# Designing a minibinder against a Lactobacillaceae mRNA interferase

The target is an mRNA interferase from Lactobacillaceae.

Target sequence: MQLHQGDIITVNFKDTEGHEQRGQRPALVVSDDHYNRFTRTVKVVAITSHGTDFPLHVVLPAGLQTFGQVLTEQERSIDPQAREVEFIERCPQEVLDKVLDLVTASY

Starting binder sequence: MTAEEFFREYIEIRKNGDPEEVFPPEKLEELYEFLAKLEKSPLFNKAMLIIDRNISKYQQGEISEEEALRRAVELGEKMLKQ

Predicted complex (target, then binder):
């Protein structure tokens, strides 16, 4: 499966211990397509339905298949061939741009 | 390999696409070994996203290639110290 920046996918986070984000969860691919090819990994930010108002969270607009908030502070690198990954939909460009701005601004 | 050497080649990957078509296997091995050093840093994920966004700014004409490289090397050196 070839993933692209802006893909909303499901990812299995089995290797996370404790009470945090485990299991099949939605996530947004934020890493560049060339980066993804070079490293054979992708970087994602988690999406949750339990988010609160927080400046680093981006609320997904109505009309998408995916519901919740993008947690721009919770980026992770994953190997999509080593995990169970499924494509859901494309993130609208306006939302993707906002997420990218916040991910890079918080550094 | 230095951070400057690595990021000069990384920018070429971003320009030209498939690294296996651009570089001989020995160079790719050097690049992957350096990448593995960067991956040990707790800053790695955010730093690489920033580096990629700055390279995109270069490709869009917002900053020069040399400025994108300078910013990448600065972050690369921070990653190696962390």
């Amino acid at each position: 499966m070839q993933l692209h920046q802006g893909d909303i996918i499901t990812v299995n986070f089995k290797d996370t211990e404790g009470h945090e984000q485990r299991g099949q969860r939605p996530a947004l691919v934020v890493s560049d397509d060339h980066y993804n090819r070079f490293t054979r990994t992708v970087k994602v930010v988690a999406i949750t339905s339990h988010g609160t108002d927080f400046p680093l969270h981006v609320v997904l607009p109505a009309g998408l298949q995916t519901f919740g908030q993008v947690l721009t502070e919770q980026e992770r690198s994953i190997d999509p061939q080593a995990r169970e990954v499924e494509f859901i939909e494309r993130c609208p460009q306006e939302v993707l741009d906002k997420v990218l701005d916040l991910v890079t601004a918080s550094y | 390999m230095t951070a400057e050497e690595f990021f000069r080649e990384y920018i070429e990957i971003r320009k030209n696409g498939d690294p296996e078509e651009v570089f001989p296997p020995e160079k790719l091995e050097e690049l992957y070994e350096f990448l593995a050093k960067l991956e040990k840093s707790p800053l790695f994920n955010k730093a690489m996203l920033i580096i990629d966004r700055n390279i995109s700014k270069y490709q869009q004409g917002e900053i020069s290639e040399e400025e994108a490289l300078r910013r990448a090397v600065e972050l690369g050196e921070k990653m190696l110290k962390q």

Every structure and binding outcome here comes from prediction, not measurement.

## Candidate 1

Q: The starting binder is the first template, the design to beat. What does Ala47→Phe/Arg53→Met, in its helix 3, do?

A: The pair is predicted to impair binding. In the template, Ala47 only grazes target Tyr107, while Arg53 lies against target Thr104 and forms a salt bridge with target Asp101. The candidate cannot be placed reliably on the target, so lost charge and added bulk both remain possible causes.

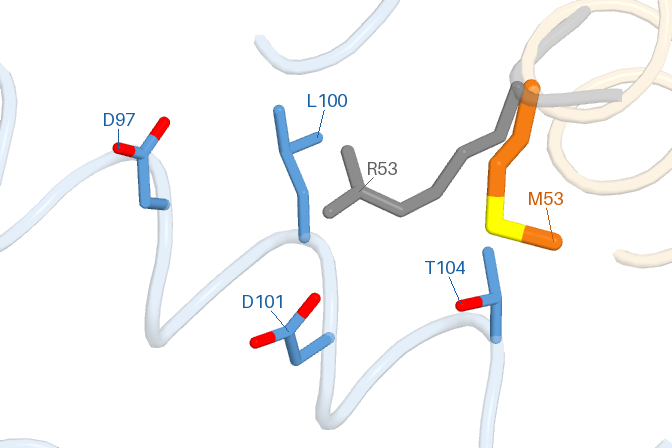
Arg53→Met near target Asp101 and Thr104, with the old side chain gray, the new one orange and target residues blue. Only one of the repeated predictions is pictured each time, with dashes for its possible hydrogen bonds; the text goes by what most predictions agree on, which may be fewer bonds.

## Candidate 2

Q: How does the binder fare with Ile13→Phe/Tyr32→Lys, in helices 1 and 2?

A: The combination is predicted to be neutral, so the template stays. Phe13 keeps isoleucine's contact with target Phe38 and also reaches target His34. Lys32 barely brushes Phe38, whereas tyrosine rests against it and hydrogen-bonds to its backbone. A gain at one position may offset a loss at the other.

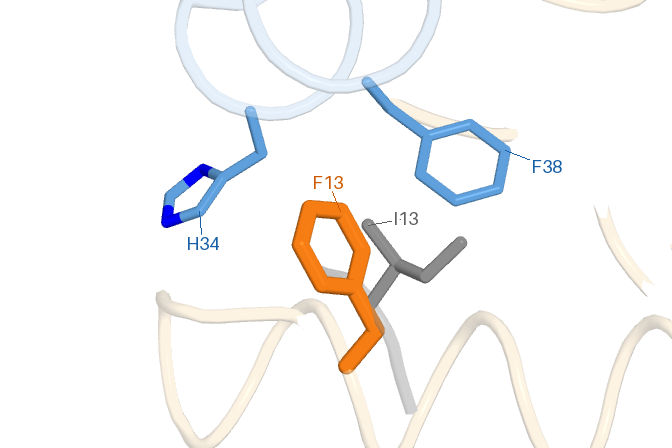
Ile13→Phe beside target His34 and Phe38.

## Candidate 3

Q: What follows from Arg14→Lys/Met48→Trp, in binder helices 1 and 3?

A: This candidate is predicted to bind more weakly. The template's Arg14 forms a salt bridge with target Asp32 and touches target His34, while Met48 meets target Tyr35. No dependable model of the new complex emerges. Lysine keeps the charge but may lack arginine's reach, or tryptophan may be too large.

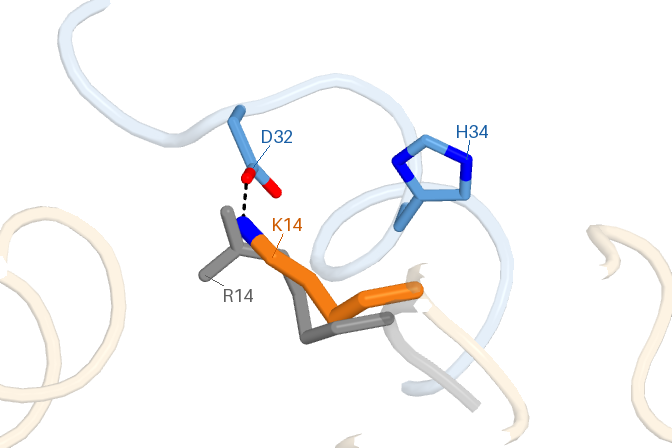
Arg14→Lys beside target Asp32 and His34.

## Candidate 4

Q: What is the effect of Asn45→His, in binder helix 3?

A: It is expected to reduce affinity. Asn45 hydrogen-bonds to target Lys43 and sits against target Glu75. A bulkier ring may not reproduce the amide's geometry, though the candidate's placement is too uncertain to confirm this.

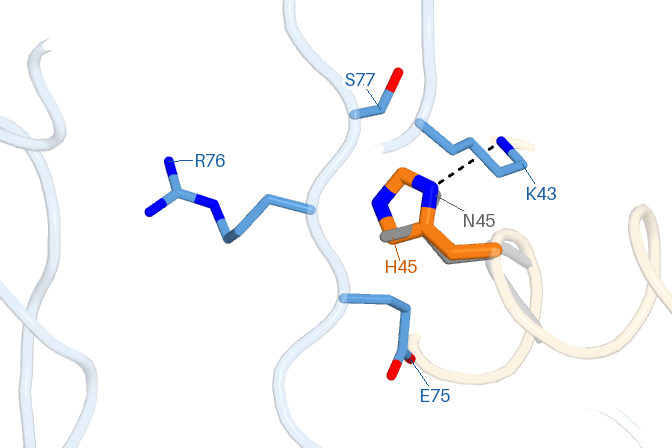
Asn45→His near target Lys43 and Glu75.

## Candidate 5

Q: How does Tyr10→Met/Arg53→Asn, in binder helices 1 and 3, compare with the template?

A: It is predicted to be deleterious. Methionine removes an aromatic ring that nestles against target Tyr35 and Phe38, and neutral asparagine cannot keep the salt bridge to target Asp101. The new contacts cannot be modelled reliably. Losing Arg53 is common to this candidate and candidate 1, but neither isolates it.

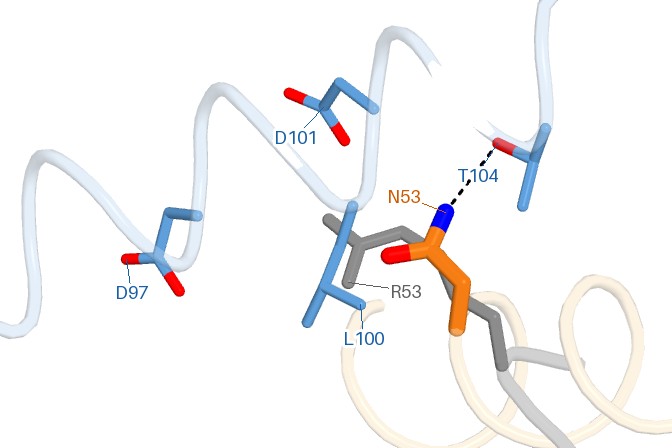
Arg53→Asn near target Asp101 and Thr104.

## Candidate 6

Q: What happens with Ile13→Phe/Ile50→Ser, in binder helices 1 and 3?

A: The pair is predicted to improve binding, and the candidate becomes the template. Phe13 again adds target His34 to its contact with target Phe38. The small, polar Ser50 still touches target Thr104 and Tyr107. Some contacts disappear, including binder Asp18's salt bridge to target Arg37. The ring's wider reach may help, but neither change is tested alone.

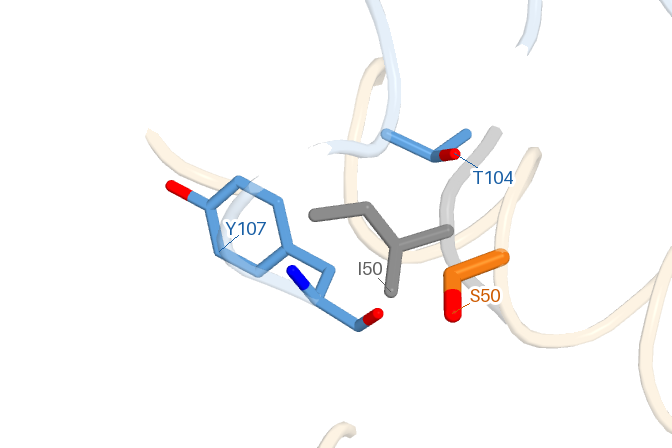
Ile50→Ser beside target Thr104 and Tyr107.

## Candidate 7

Q: What does Phe13→Tyr/Phe44→Leu do, in binder helix 1 and the loop before helix 3?

A: This candidate is predicted to bind more tightly, and both changes carry forward. Tyr13 keeps the contacts with target His34 and Phe38 and adds a hydrogen bond to the His34 backbone. Leu44 gives up phenylalanine's contacts with target Tyr35 and Lys43, while binder Glu39 gains a hydrogen bond to Tyr35. Either the added hydroxyl or repacking around the loop could be responsible.

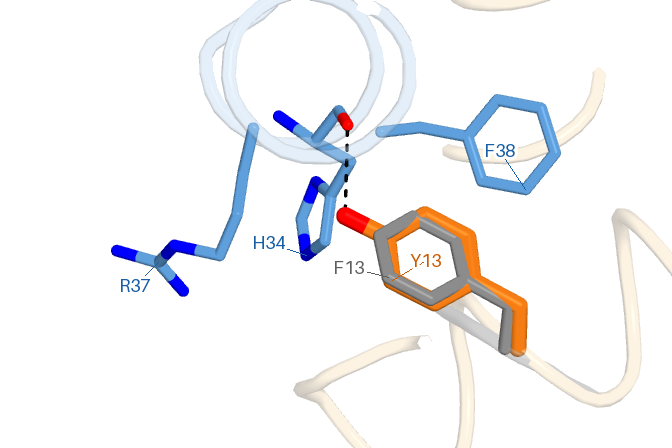
Phe13→Tyr near target His34, Arg37 and Phe38.

## Candidate 8

Q: How does Tyr32→Arg, in binder helix 2, affect binding?

A: It is expected to enhance affinity greatly and joins the template. Like tyrosine, Arg32 lies against target Phe38 and hydrogen-bonds to its backbone, and binder Leu28 now touches Phe38 too. Arginine's long chain and hydrogen-bonding tip may allow a closer fit there. Yet it also brings positive charge near target Arg40, and the contacts do not fully explain so large a gain.

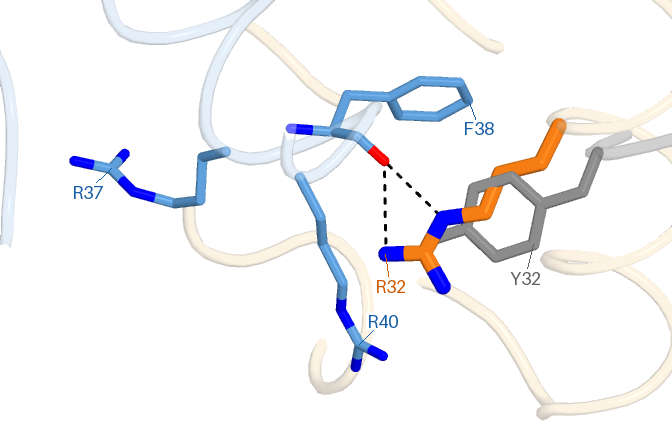
Tyr32→Arg near target Arg37, Phe38 and Arg40.

## Candidate 9

Q: What comes of Phe6→Ser, in binder helix 1?

A: It is predicted to impair binding severely. Phe6 belongs to the hydrophobic cluster around target Phe38, and with serine there the binder has no trustworthy placement. A small, polar residue probably leaves a gap in that cluster and may also loosen the binder's own fold.

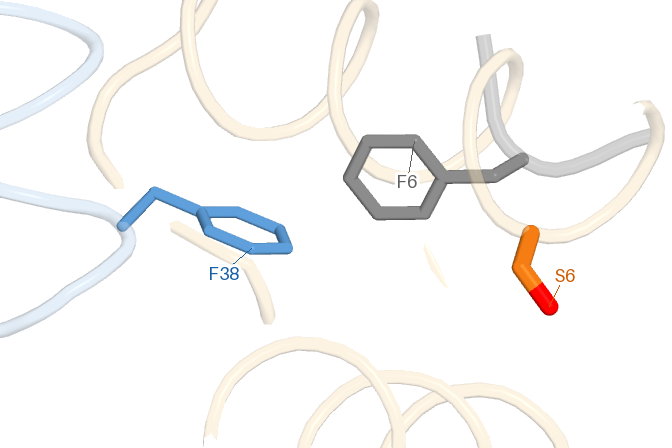
Phe6→Ser beside target Phe38, with the candidate laid onto the template's pose.

## Candidate 10

Q: How does the binder respond to Arg14→Ile, in helix 1?

A: It is predicted to bind far more weakly. Ile14 still touches target His34 but cannot form the salt bridge with target Asp32. A new hydrogen bond from binder Gln59 to His34 does not compensate. This single change suggests that charge pairing is a major part of Arg14's contribution.

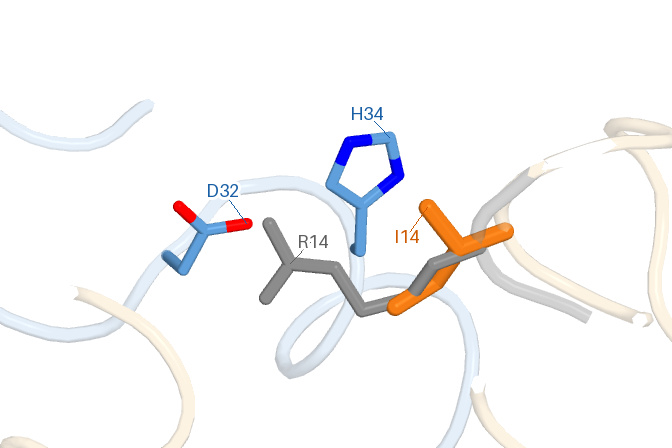
Arg14→Ile beside target Asp32 and His34.

## Candidate 11

Q: What does Leu31→Lys do in binder helix 2?

A: The change is predicted to be strongly deleterious. Leu31 offers target Phe38 a nonpolar surface. With lysine, the binding arrangement becomes uncertain, plausibly because burying a charge in this hydrophobic cluster is costly.

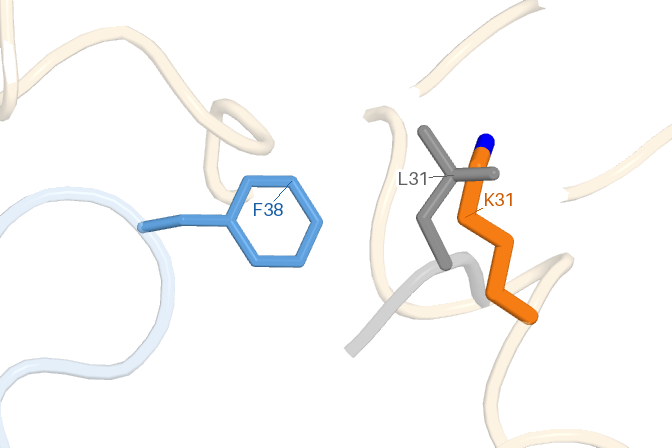
Leu31→Lys beside target Phe38, with the candidate superimposed on the template's pose.

## Candidate 12

Q: What is the result of Leu28→Met/Leu31→Gln, both in binder helix 2?

A: The pair is expected to reduce affinity sharply. Both positions still touch target Phe38, but binder Asp18 loses its salt bridge to target Arg37, which the current template has regained. Together with candidate 11, this suggests that position 31 needs a nonpolar side chain, although Met28 may share the blame.

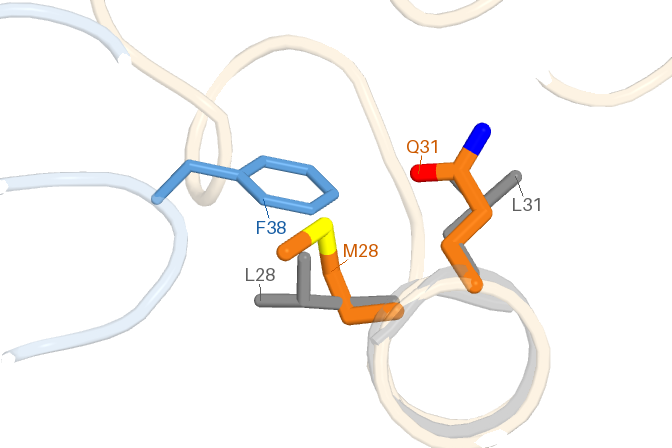
Leu28→Met/Leu31→Gln around target Phe38.

## Candidate 13

Q: How does Arg32→Gln/Ser50→Ile, in binder helices 2 and 3, fare?

A: It is predicted to impair binding. Gln32 keeps the packing and backbone hydrogen bond with target Phe38 and removes the like charge near target Arg40. Ile50 touches target Thr104 and Tyr107, as serine does. These contacts do not explain the decline, and the two changes cannot be separated.

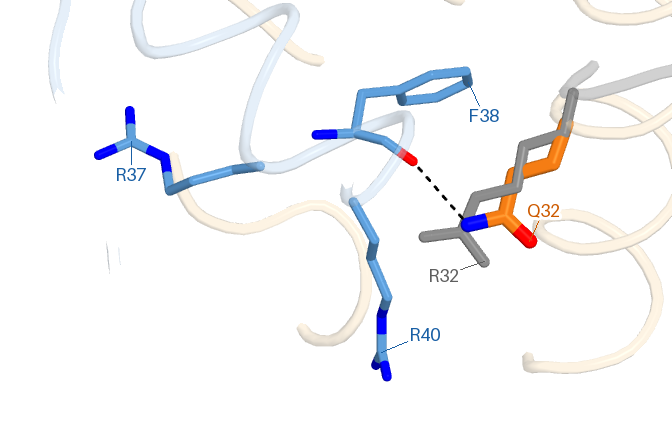
Arg32→Gln near target Arg37, Phe38 and Arg40.

## Candidate 14

Q: What follows from Glu39→Tyr/Leu43→Ile, in binder helix 2 and the next loop?

A: The candidate is predicted to bind much more weakly. Tyr39 preserves the hydrogen bond to target Tyr35 and touches target Lys43, but loses glutamate's salt bridge to that lysine. Position 43 goes from a glancing contact with target Tyr107 to a backbone hydrogen bond. The lost charge pair is a likely cause, though it is not isolated.

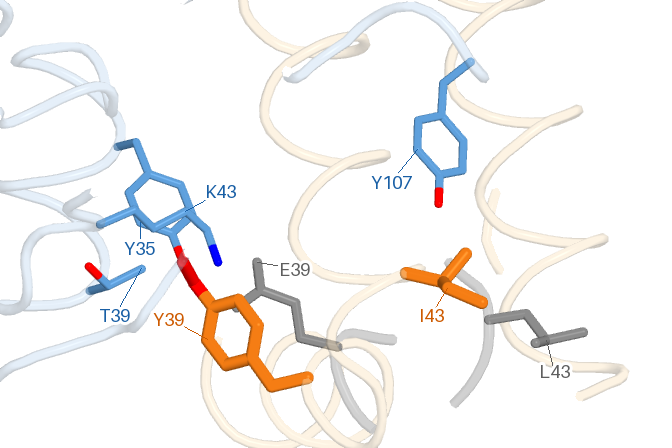
Glu39→Tyr/Leu43→Ile near target Tyr35, Lys43 and Tyr107.

## Candidate 15

Q: What happens with Arg14→Tyr/Glu39→Leu, in binder helices 1 and 2?

A: Together they are predicted to be highly deleterious. The salt bridges to target Asp32 and Lys43 vanish, as does the hydrogen bond to target Tyr35. Neither new residue stays in contact with the target, and the binder shifts. These polar links may help hold its orientation.

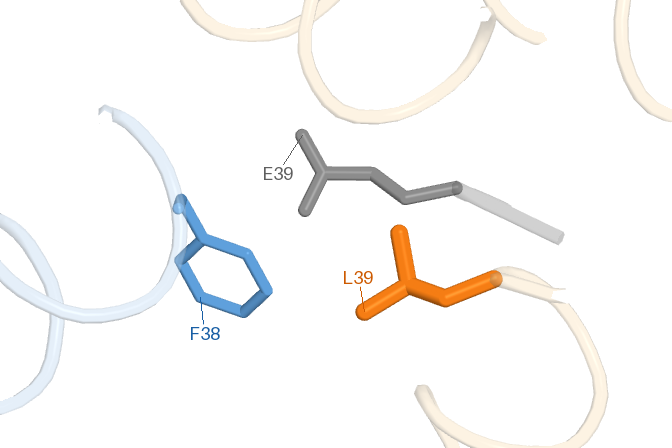
Glu39→Leu with target Phe38, the template being laid onto the candidate's pose.

## Candidate 16

Q: What is the effect of Arg14→Asp/Leu44→Ile, in binder helix 1 and the loop before helix 3?

A: The pair is expected to reduce affinity greatly. Asp14 still meets target His34 but pairs with target Arg37 instead of Asp32. Ile44 loses the contact that Leu44 makes with target Tyr107 in the current template. The substitute salt bridge may be a poor replacement, though the loop change could also matter.

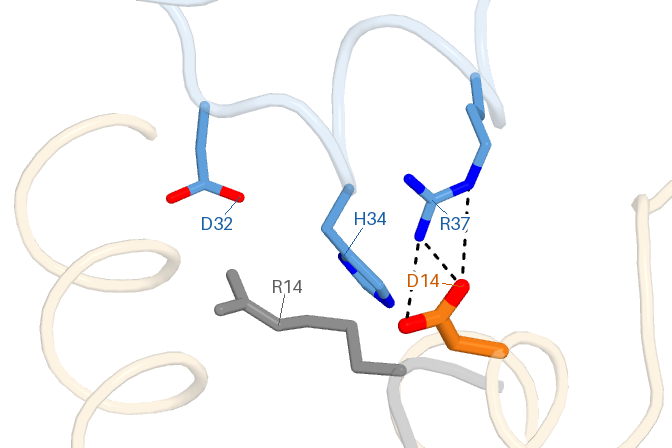
Arg14→Asp near target Asp32, His34 and Arg37.

## Candidate 17

Q: How does Tyr13→Ile, which restores the starting residue in binder helix 1, compare with the template?

A: The candidate is predicted to bind more weakly. Ile13 retains contact with target Phe38 but neither touches target His34 nor hydrogen-bonds to its backbone. Binder Phe6 and Leu28 also lose touch with Phe38. This isolates tyrosine's advantage over isoleucine, probably from spanning both target residues and supporting the surrounding cluster.

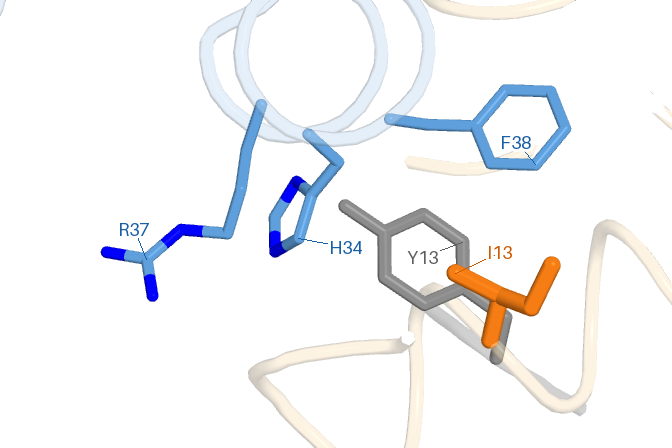
Tyr13→Ile near target His34, Arg37 and Phe38.

## Candidate 18

Q: What does Tyr13→Asp/Asp52→Ser do, in binder helices 1 and 3?

A: It is predicted to impair binding severely. Asp13 touches target Phe38 and hydrogen-bonds to target His34, but loses tyrosine's packing against His34 and the bond to its backbone. Ser52 removes a like charge near target Asp32 while giving up most of that contact. Binder Asp18 also loses its salt bridge to target Arg37. A charge in place of a ring beside Phe38 may be costly, but Ser52 could contribute.

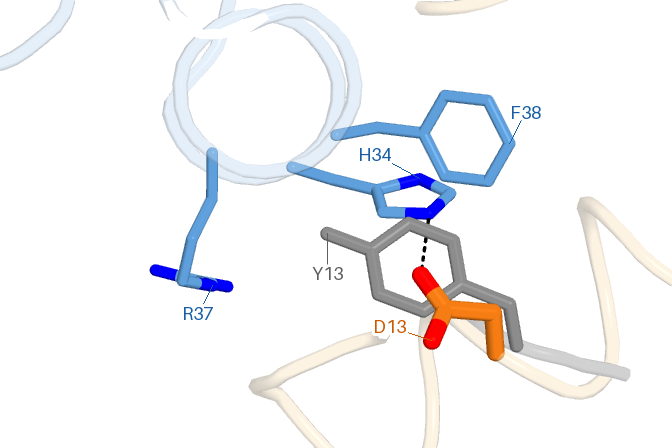
Tyr13→Asp near target His34, Arg37 and Phe38.

## What this target wants from a binder

The best design is candidate 8, which carries Ile13→Tyr/Tyr32→Arg/Phe44→Leu/Ile50→Ser. It is predicted to bind far more tightly than the start, and its interface is modelled with confidence.

Final binder sequence: MTAEEFFREYIEYRKNGDPEEVFPPEKLEELREFLAKLEKSPLLNKAMLSIDRNISKYQQGEISEEEALRRAVELGEKMLKQ

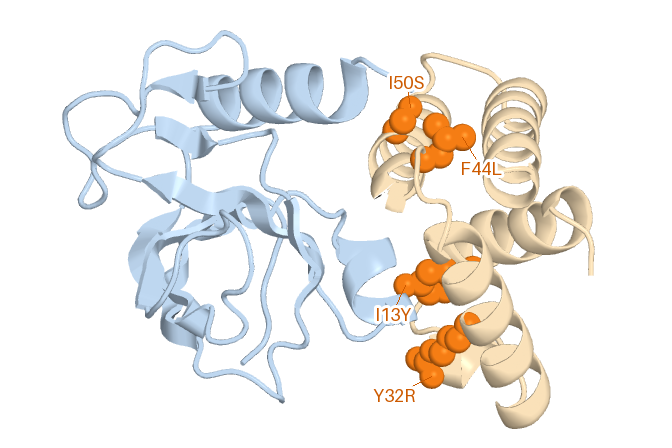
The whole final complex, with the target pale blue, the binder pale orange and side chains that differ from the start as orange spheres.

The predictions favor a hydrophobic cradle for target Phe38, built from binder Phe6, Tyr10, Tyr13, Pro19, Leu28, Leu31 and Leu35. At its rim they favor side chains that both pack and hydrogen-bond to the target's backbone: Tyr13 to target His34, and Arg32 to target Phe38.

Around this cradle they favor complementary charges. The clearest case is binder Arg14 with target Asp32. Binder Glu39 with target Lys43 and binder Arg53 with target Asp101 also appear valuable, though that evidence comes from paired changes. Binder helix 3 extends the interface, with nonpolar Met48 against target Tyr35, Leu49 against target Val30 and Val103, and the small Ala47 and Ser50 against target Tyr107.

The predictions argue against shrinking binder Phe6 to a polar residue, making position 31 polar or charged, removing the ring at position 13, or replacing Arg14. They also caution against judging by a single contact: both candidates that remove a like-charge pairing at binder position 32 or 52, each alongside another change, are predicted to bind more weakly.